The surface covered by the binder was a mostly helical face of an RNA polymerase sigma-70 region 2 domain-containing protein from Bacilli, where nonpolar and aromatic side chains lay among polar and charged ones. The binder was a minibinder of 87 residues. All structures and binding effects described here were computed, and none was tested by experiment.

Target sequence: MTDFEEVLQQFEPMISASIRTLNIYRDYEHFRQTGRIALWQAWQRFDPNKGNFTPYAYRSIRGAMLDELKKENHFSEQVIQMEDEILELTGGTDFIPKNGLSDELFTALLELSLPERQLLHWLFIDEFTQAECAARAGITVAGIKKRRERMLAKLRRKLENGRIG

Starting binder sequence: PTLEELAVRALRRMRPGLSEEEAREALKSSEGRELLQALAEEGSVEEAREALEEFLEAFEPEDFESPEDVAALAAWFVRQRRRERAQ

Computed backbone of the complex, before any changes:
Amino acid sequence: MTDFEEVLQQFEPMISASIRTLNIYRDYEHFRQTGRIALWQAWQRFDPNKGNFTPYAYRSIRGAMLDELKKENHFSEQVIQMEDEILELTGGTDFIPKNGLSDELFTALLELSLPERQLLHWLFIDEFTQAECAARAGITVAGIKKRRERMLAKLRRKLENGRIG
Amino acid sequence: PTLEELAVRALRRMRPGLSEEEAREALKSSEGRELLQALAEEGSVEEAREALEEFLEAFEPEDFESPEDVAALAAWFVRQRRRERAQ
């Protein structure tokens, strides 16, 4: 326990450097947490007889961050396909488009947390039921319903305000 | 060799298509400046050389996307190595 806190403190500058060199300029706390989780998993799995921990940890951290970046790019591509459905659910038909609804929707969606964006993907692209979403998230169906309601309310407010957050 | 020459050599080992001019330009970045500072904190040019050789043995060219990536990790590695040896 205390040993990992020391490992984390020593590796925090490398995690920060990886965020910078991957050109991650949004969601810093999410990517930092991604790096910390990867470091913990590397520390738990590392076999000192198989090599040096430092490059093993580095590859784990960078790989996890790259995987998270891929999810964001894939999500953005799929949102274009779903734009009309999302706008209908959020009441966006009352909204007068000015700079294209896709651009405003993109900005609003990027302000969702990554768990909220994952729920959006499950509901609109994978077409999972709320029970299936709950199983995958490891929470109750009531919890998924609340997360969905909060996600849609957040999107509705951002689209009504026309703000980029 | 100078500390800058050692750093250029290390960058080119991890980025084989990198010219000497490109490596020197990368050392002007904040990441490159941190690497040169970390090497200067070693007790001698030979200690800096040894630290870089250990870095080059621990990592592969495929681990990096840019020379700035190499410089940032090398700077951290050299300082971490010195910290561990002082224990």

Each round made one or more replacements in the baseline, meaning the best design up to that point. The starting design was the first baseline, and it could not be placed on the target with any certainty.

Round 1 made p.Glu31Asp in the binder's third helix, where the original glutamate had no contacts that could be assigned. According to the prediction, the replacement made the binder no better or worse at holding the target. The shorter acid left the placement just as uncertain, so the comparison said little about this position. Glu31 was kept.

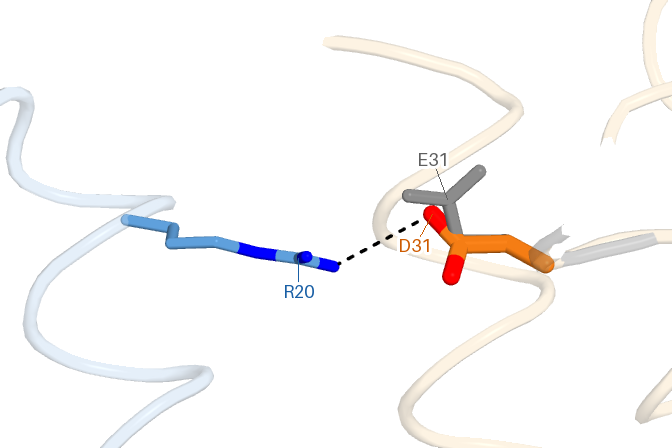
Close-up of p.Glu31Asp with target Arg20, showing the old side chain in gray, the new one in orange and the target in blue. Here and below, any dashes link polar atoms that lie close in one sampled model; the discussion ignores those that don't recur across predictions.

Round 2 combined p.Ala58Gly in the binder's fourth helix, p.Glu65Ser in the following loop and p.Trp76Phe in the fifth helix. None of the old residues had reliable contacts. The predicted effect on binding was positive, and all three replacements entered the baseline. The binder now took a defined position: Phe76 rested against target Phe11, Pro13, Met14 and Thr54, Ser65 hydrogen-bonded to target Arg62, and Gly58 grazed target Pro55 and Arg59. A phenyl ring may have fitted the largely nonpolar patch better than a bulky indole, although the gain could not be assigned to any one replacement.

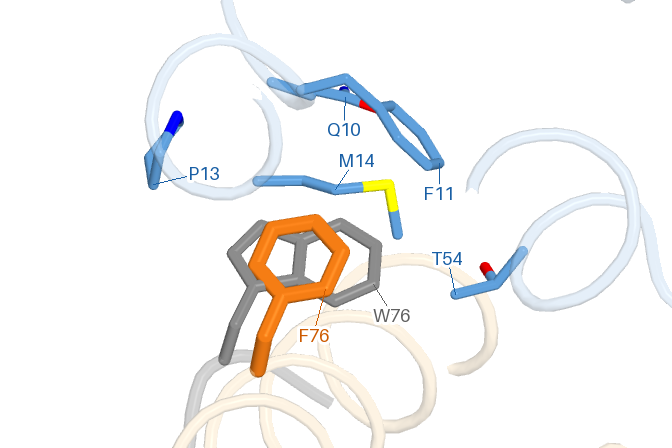
Close-up of p.Trp76Phe with target Gln10, Phe11, Pro13, Met14 and Thr54.

Round 3 made p.Gln87Tyr at the binder's C-terminus, where the glutamine had only brushed target Gln10. Against the baseline, predicted binding was weaker. The variant had no dependable placement, and the loss of so faint a contact did not explain the decline. Gln87 stayed.

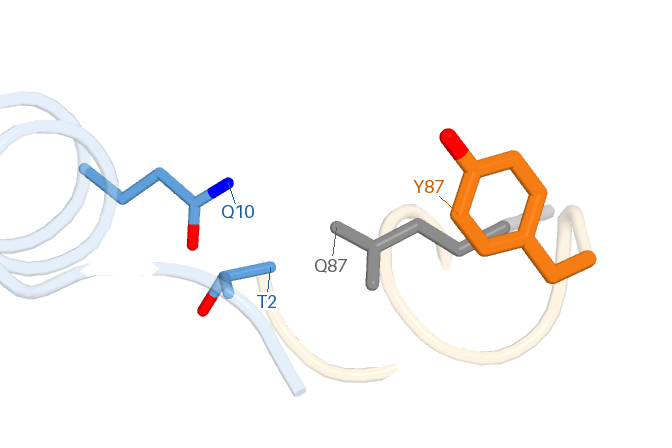
Close-up of p.Gln87Tyr with target Thr2 and Gln10.

Round 4 combined p.Phe76Val, p.Phe77Arg and p.Gln80Asn in the fifth helix. Binder Phe76 had covered the patch around target Phe11 and Met14, Phe77 had leaned on target Thr54, and Gln80 had hydrogen-bonded to target Gln10 while touching Phe11. In silico, the variant's affinity declined sharply relative to the baseline, and it was dropped. No new contacts could be trusted. Valine and asparagine may have been too short to reach the old partners, and arginine added charge near a nonpolar patch, but these effects were not separated.

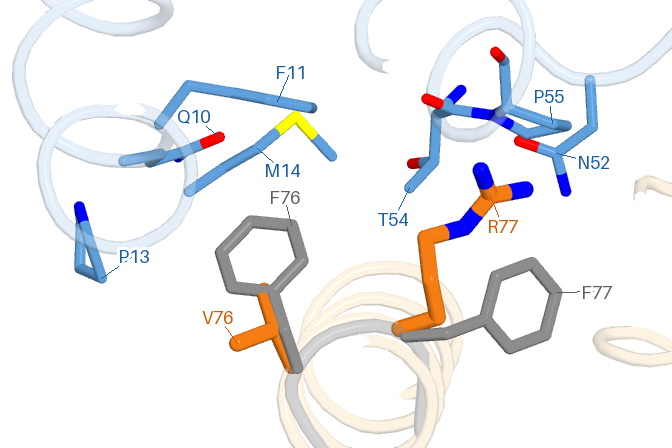
Close-up of p.Phe76Val and p.Phe77Arg with target Gln10, Phe11, Pro13, Met14, Asn52, Thr54 and Pro55.

Round 5 made p.Phe76Tyr alone, changing the ring that lay against target Phe11, Pro13, Met14 and Thr54. As far as modelled binding went, the replacement was severely detrimental, and Phe76 was retained. One added hydroxyl was enough to leave the binding mode unresolved. The patch probably offered that group too little room or no hydrogen-bond partner to make up for lost water, which suggested a need for a closely fitting, wholly nonpolar ring.

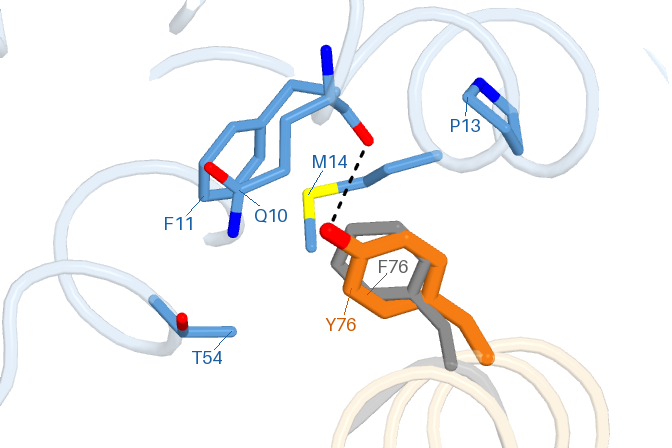
Close-up of p.Phe76Tyr with target Gln10, Phe11, Pro13, Met14 and Thr54.

Round 6 combined p.Ala40Arg in the third helix, p.Gly58Glu in the fourth and p.Asp63Glu in the loop. Binder Ala40 had made no lasting contact, and Gly58 had skimmed target Pro55 and Arg59. Binder Asp63 had formed a salt bridge with target Arg59 and met target Tyr58 through packing and a backbone hydrogen bond. With these replacements in place, the binder plausibly bound worse, going by the prediction, and the baseline stood.

The binder shifted on the target. Its Glu58 gained a hydrogen bond to target Asn52, packing against Pro55 and a backbone hydrogen bond to Arg59, while its Arg40 found no regular partner. Binder Glu63 kept the salt bridge but lost target Tyr58. That loss, or the shift itself, may have outweighed the added contacts.

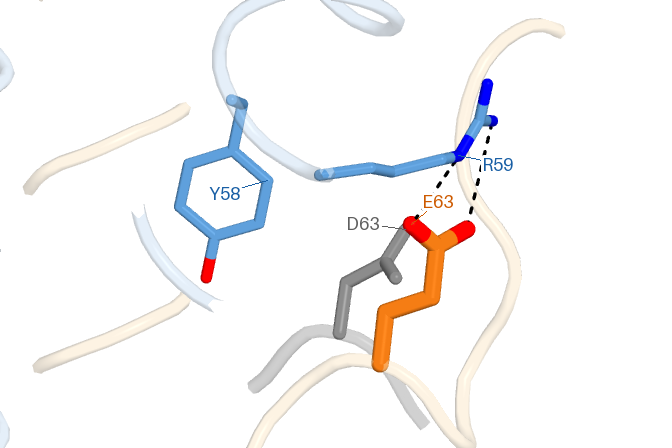
Close-up of p.Asp63Glu with target Tyr58 and Arg59.

Round 7 made p.Phe59Met in the binder's loop, where the ring had lain across target Thr54, Pro55 and Tyr58. The prediction left the binder about as good at holding the target as before, so Phe59 remained. Met59 touched target Tyr58 and Arg62 in a shifted arrangement. Binder Phe55 gained packing and a backbone hydrogen bond with target Tyr58, and binder Asp69 reached target Arg20. In exchange, the binder lost the Asp63 salt bridge to target Arg59, the Ser65 hydrogen bond to target Arg62 and the Phe76 contact with target Phe11. Gains and losses seemed to cancel.

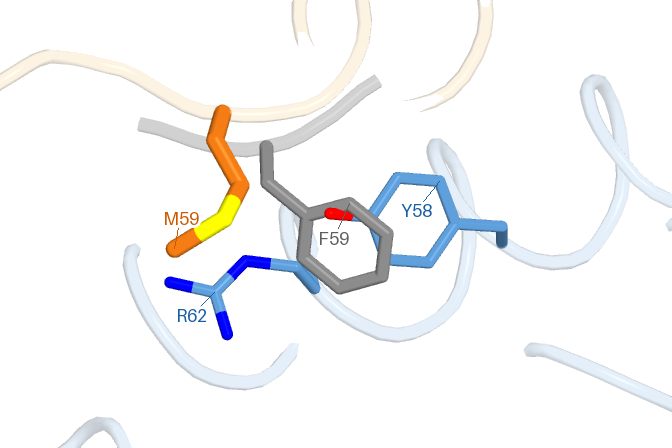
Close-up of p.Phe59Met with target Tyr58 and Arg62.

Round 8 combined p.Phe64Trp in the loop with p.Phe76Val and p.Gln80Ala in the fifth helix. Binder Phe64 had rested on target Tyr58, Phe76 on the nonpolar patch, and Gln80 against target Gln10 and Phe11. The computed effect on binding was strongly negative, and none was kept. The variant did not settle convincingly on the target. Losing the ring at position 76 was a likely contributor, though a bulkier loop residue and the missing glutamine amide could also have mattered.

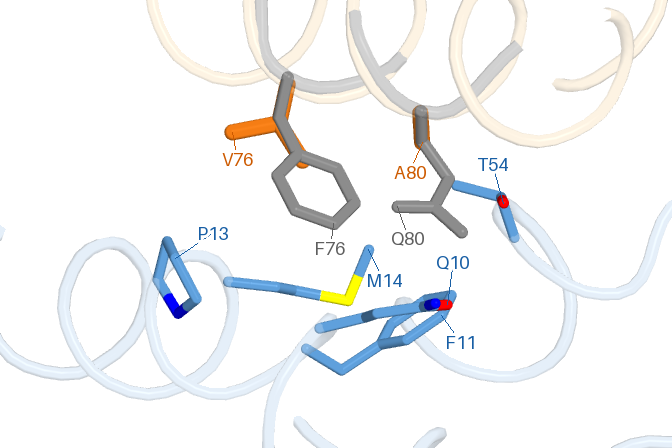
Close-up of p.Phe76Val and p.Gln80Ala with target Gln10, Phe11, Pro13, Met14 and Thr54.

Round 9 combined p.Asp69Pro, p.Leu73Phe and p.Phe77Trp along the fifth helix, where the old residues had touched target Thr21, Tyr58 and Thr54, respectively. Compared with the baseline, predicted binding was far weaker, and the set was discarded. The complex was too uncertain for contacts to be read. Proline removed a charge and may have disturbed the helix, while the two larger side chains may have crowded the interface.

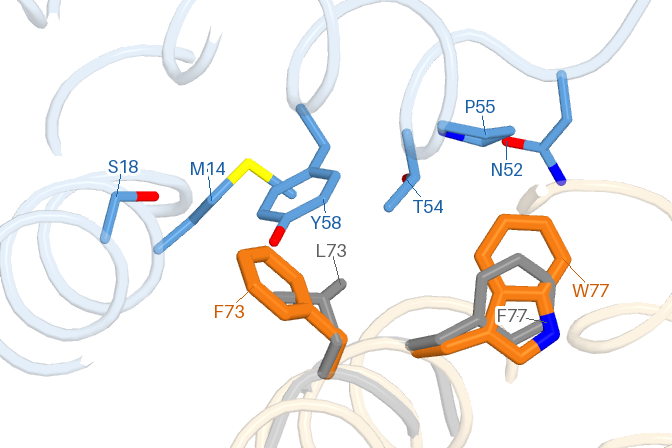
Close-up of p.Leu73Phe and p.Phe77Trp with target Met14, Ser18, Asn52, Thr54, Pro55 and Tyr58.

Round 10 made p.Asp69Glu near the start of the fifth helix, where the aspartate had sat against target Thr21. In silico, affinity improved greatly over the baseline, and the replacement was carried forward. Glu69 still touched target Thr21, and it now also lay against target Tyr58 and Arg62, with a hydrogen bond to the tyrosine and a salt bridge to the arginine. Since the charge was unchanged, the likely cause was reach: an extra methylene brought the carboxylate to partners that aspartate had missed.

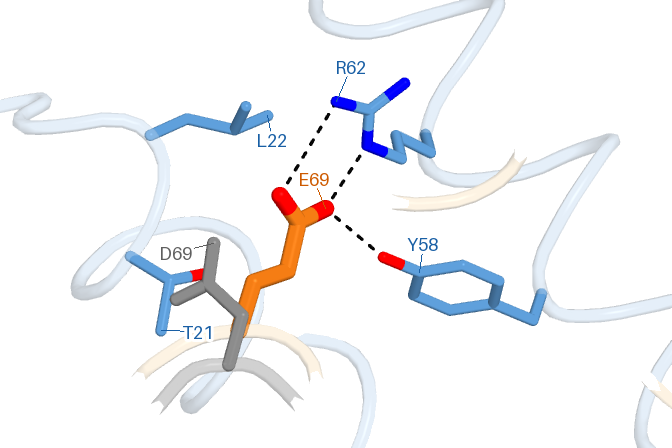
Close-up of p.Asp69Glu with target Thr21, Leu22, Tyr58 and Arg62.

Round 11 made p.Leu73Ile one helical turn further on, where the leucine had contacted target Tyr58. For predicted binding, the replacement was highly beneficial, and it joined the baseline. Ile73 met the same tyrosine, so the contacts did not account for the size of the gain. Moving the branch closer to the backbone may have given a snugger fit at the same volume.

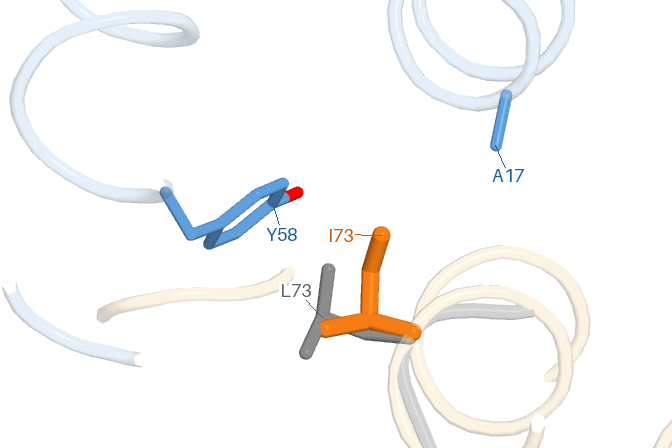
Close-up of p.Leu73Ile with target Ala17 and Tyr58.

Round 12 made p.Arg49Glu in the fourth helix, at a position with no persistent target contact. With the charge reversed, the modelled binder plausibly bound about the same, and Arg49 was kept. The glutamate likewise stayed clear of the target, which probably explained the indifference.

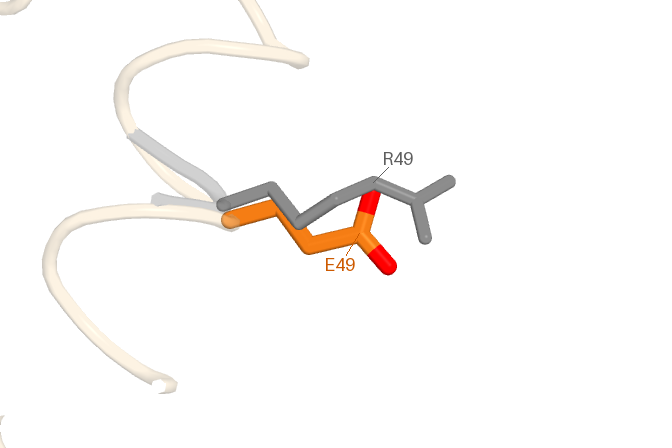
Close-up of p.Arg49Glu, with no target residue near enough to be drawn.

Round 13 made p.Phe77Thr in the fifth helix, replacing a ring that had leaned on target Thr54. According to the prediction, the binder's hold was essentially unchanged, and Phe77 stayed. Thr77 maintained the contact with target Thr54, so a large aromatic group appeared unnecessary here. Loss of this ring alone was therefore an unlikely explanation for round 4, although the arginine introduced there could still have done harm.

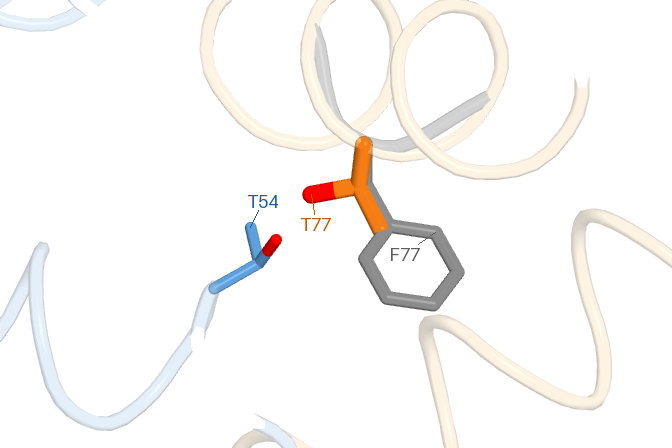
Close-up of p.Phe77Thr with target Thr54.

Round 14 combined p.Phe59Val and p.Phe64Ala in the loop with p.Phe76Asn in the fifth helix. Binder Phe59 had covered target Thr54, Pro55 and Tyr58, Phe64 had adjoined the same tyrosine, and Phe76 had touched target Gln10, Phe11, Pro13, Met14 and Thr54. The predicted effect on binding was heavily negative, and the baseline was unchanged. No credible docking remained. Removing the rings probably stripped nonpolar packing from both the Phe11 and Tyr58 regions of the target, though each replacement's share was unknown.

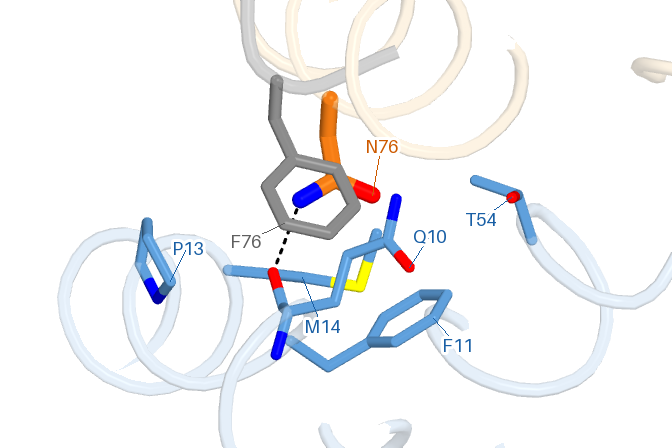
Close-up of p.Phe76Asn with target Gln10, Phe11, Pro13, Met14 and Thr54.

Round 15 made p.Pro67Ala at the start of the fifth helix, where the proline had no consistent partner on the target. Set against the baseline, computed binding was roughly equivalent, and Pro67 remained. Alanine did not engage the target either, and both residues were presumably acceptable in the first turn of a helix.

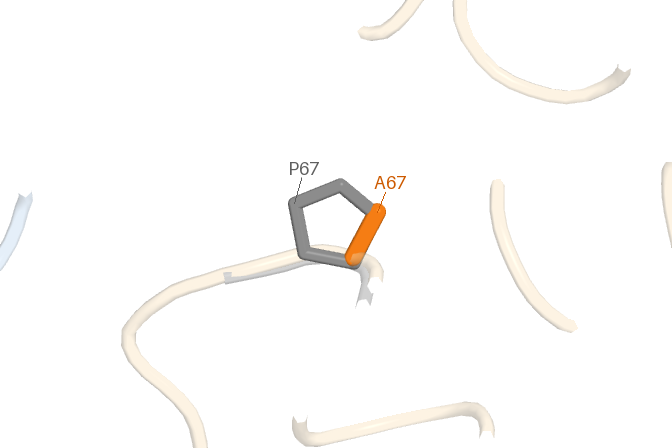
Close-up of p.Pro67Ala, with no target residue near enough to be drawn.

The best design overall came from round 11 and carried p.Ala58Gly, p.Glu65Ser, p.Asp69Glu, p.Leu73Ile and p.Trp76Phe. It was predicted to bind far better than the start, with a confidently modelled interface.

Final binder sequence: PTLEELAVRALRRMRPGLSEEEAREALKSSEGRELLQALAEEGSVEEAREALEEFLEGFEPEDFSSPEEVAAIAAFFVRQRRRERAQ

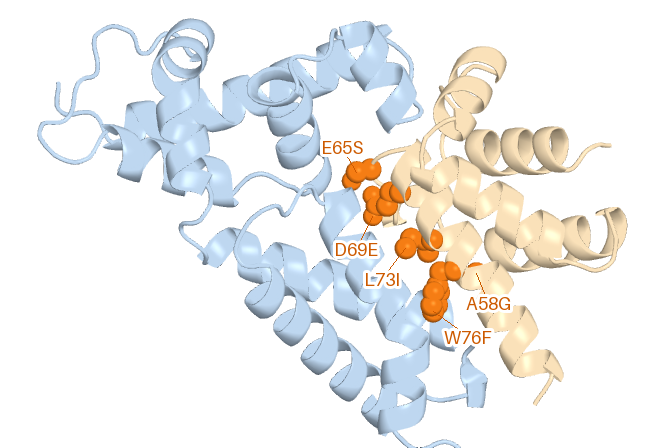
The whole final complex, with the target in pale blue, the binder in pale orange and the side chains that differ from the start as orange spheres.

The predictions favored a binder that used its fifth helix and the preceding loop to cover two neighboring regions of the target. On the patch formed by target Phe11, Pro13, Met14 and Thr54, they favored phenylalanine at binder position 76, with Gln80 alongside to hydrogen-bond to target Gln10. Around target Tyr58, they favored isoleucine at binder position 73 and glutamate at 69, an acid long enough to reach both that tyrosine and target Arg62. Binder Phe59 and Phe64 added nonpolar packing on the tyrosine. The target's arginines were met by acidic or polar groups: binder Glu31 paired with target Arg20, Asp63 and the Gly58 backbone with target Arg59, and Ser65 with target Arg62, although the separate value of these contacts was not established.

The predictions tolerated methionine at binder position 59, threonine at 77, and the replacements tried away from the interface at 49 and 67. They disfavored tyrosine at 87 and, much more strongly, at 76, along with every combination that put a smaller residue in place of Phe76. The set with proline at 69 and larger rings at 73 and 77 was also disfavored, as was the set that lengthened residues 40, 58 and 63. At the center of this interface, predicted binding turned on differences as small as a hydroxyl, a methylene or the position of a branch.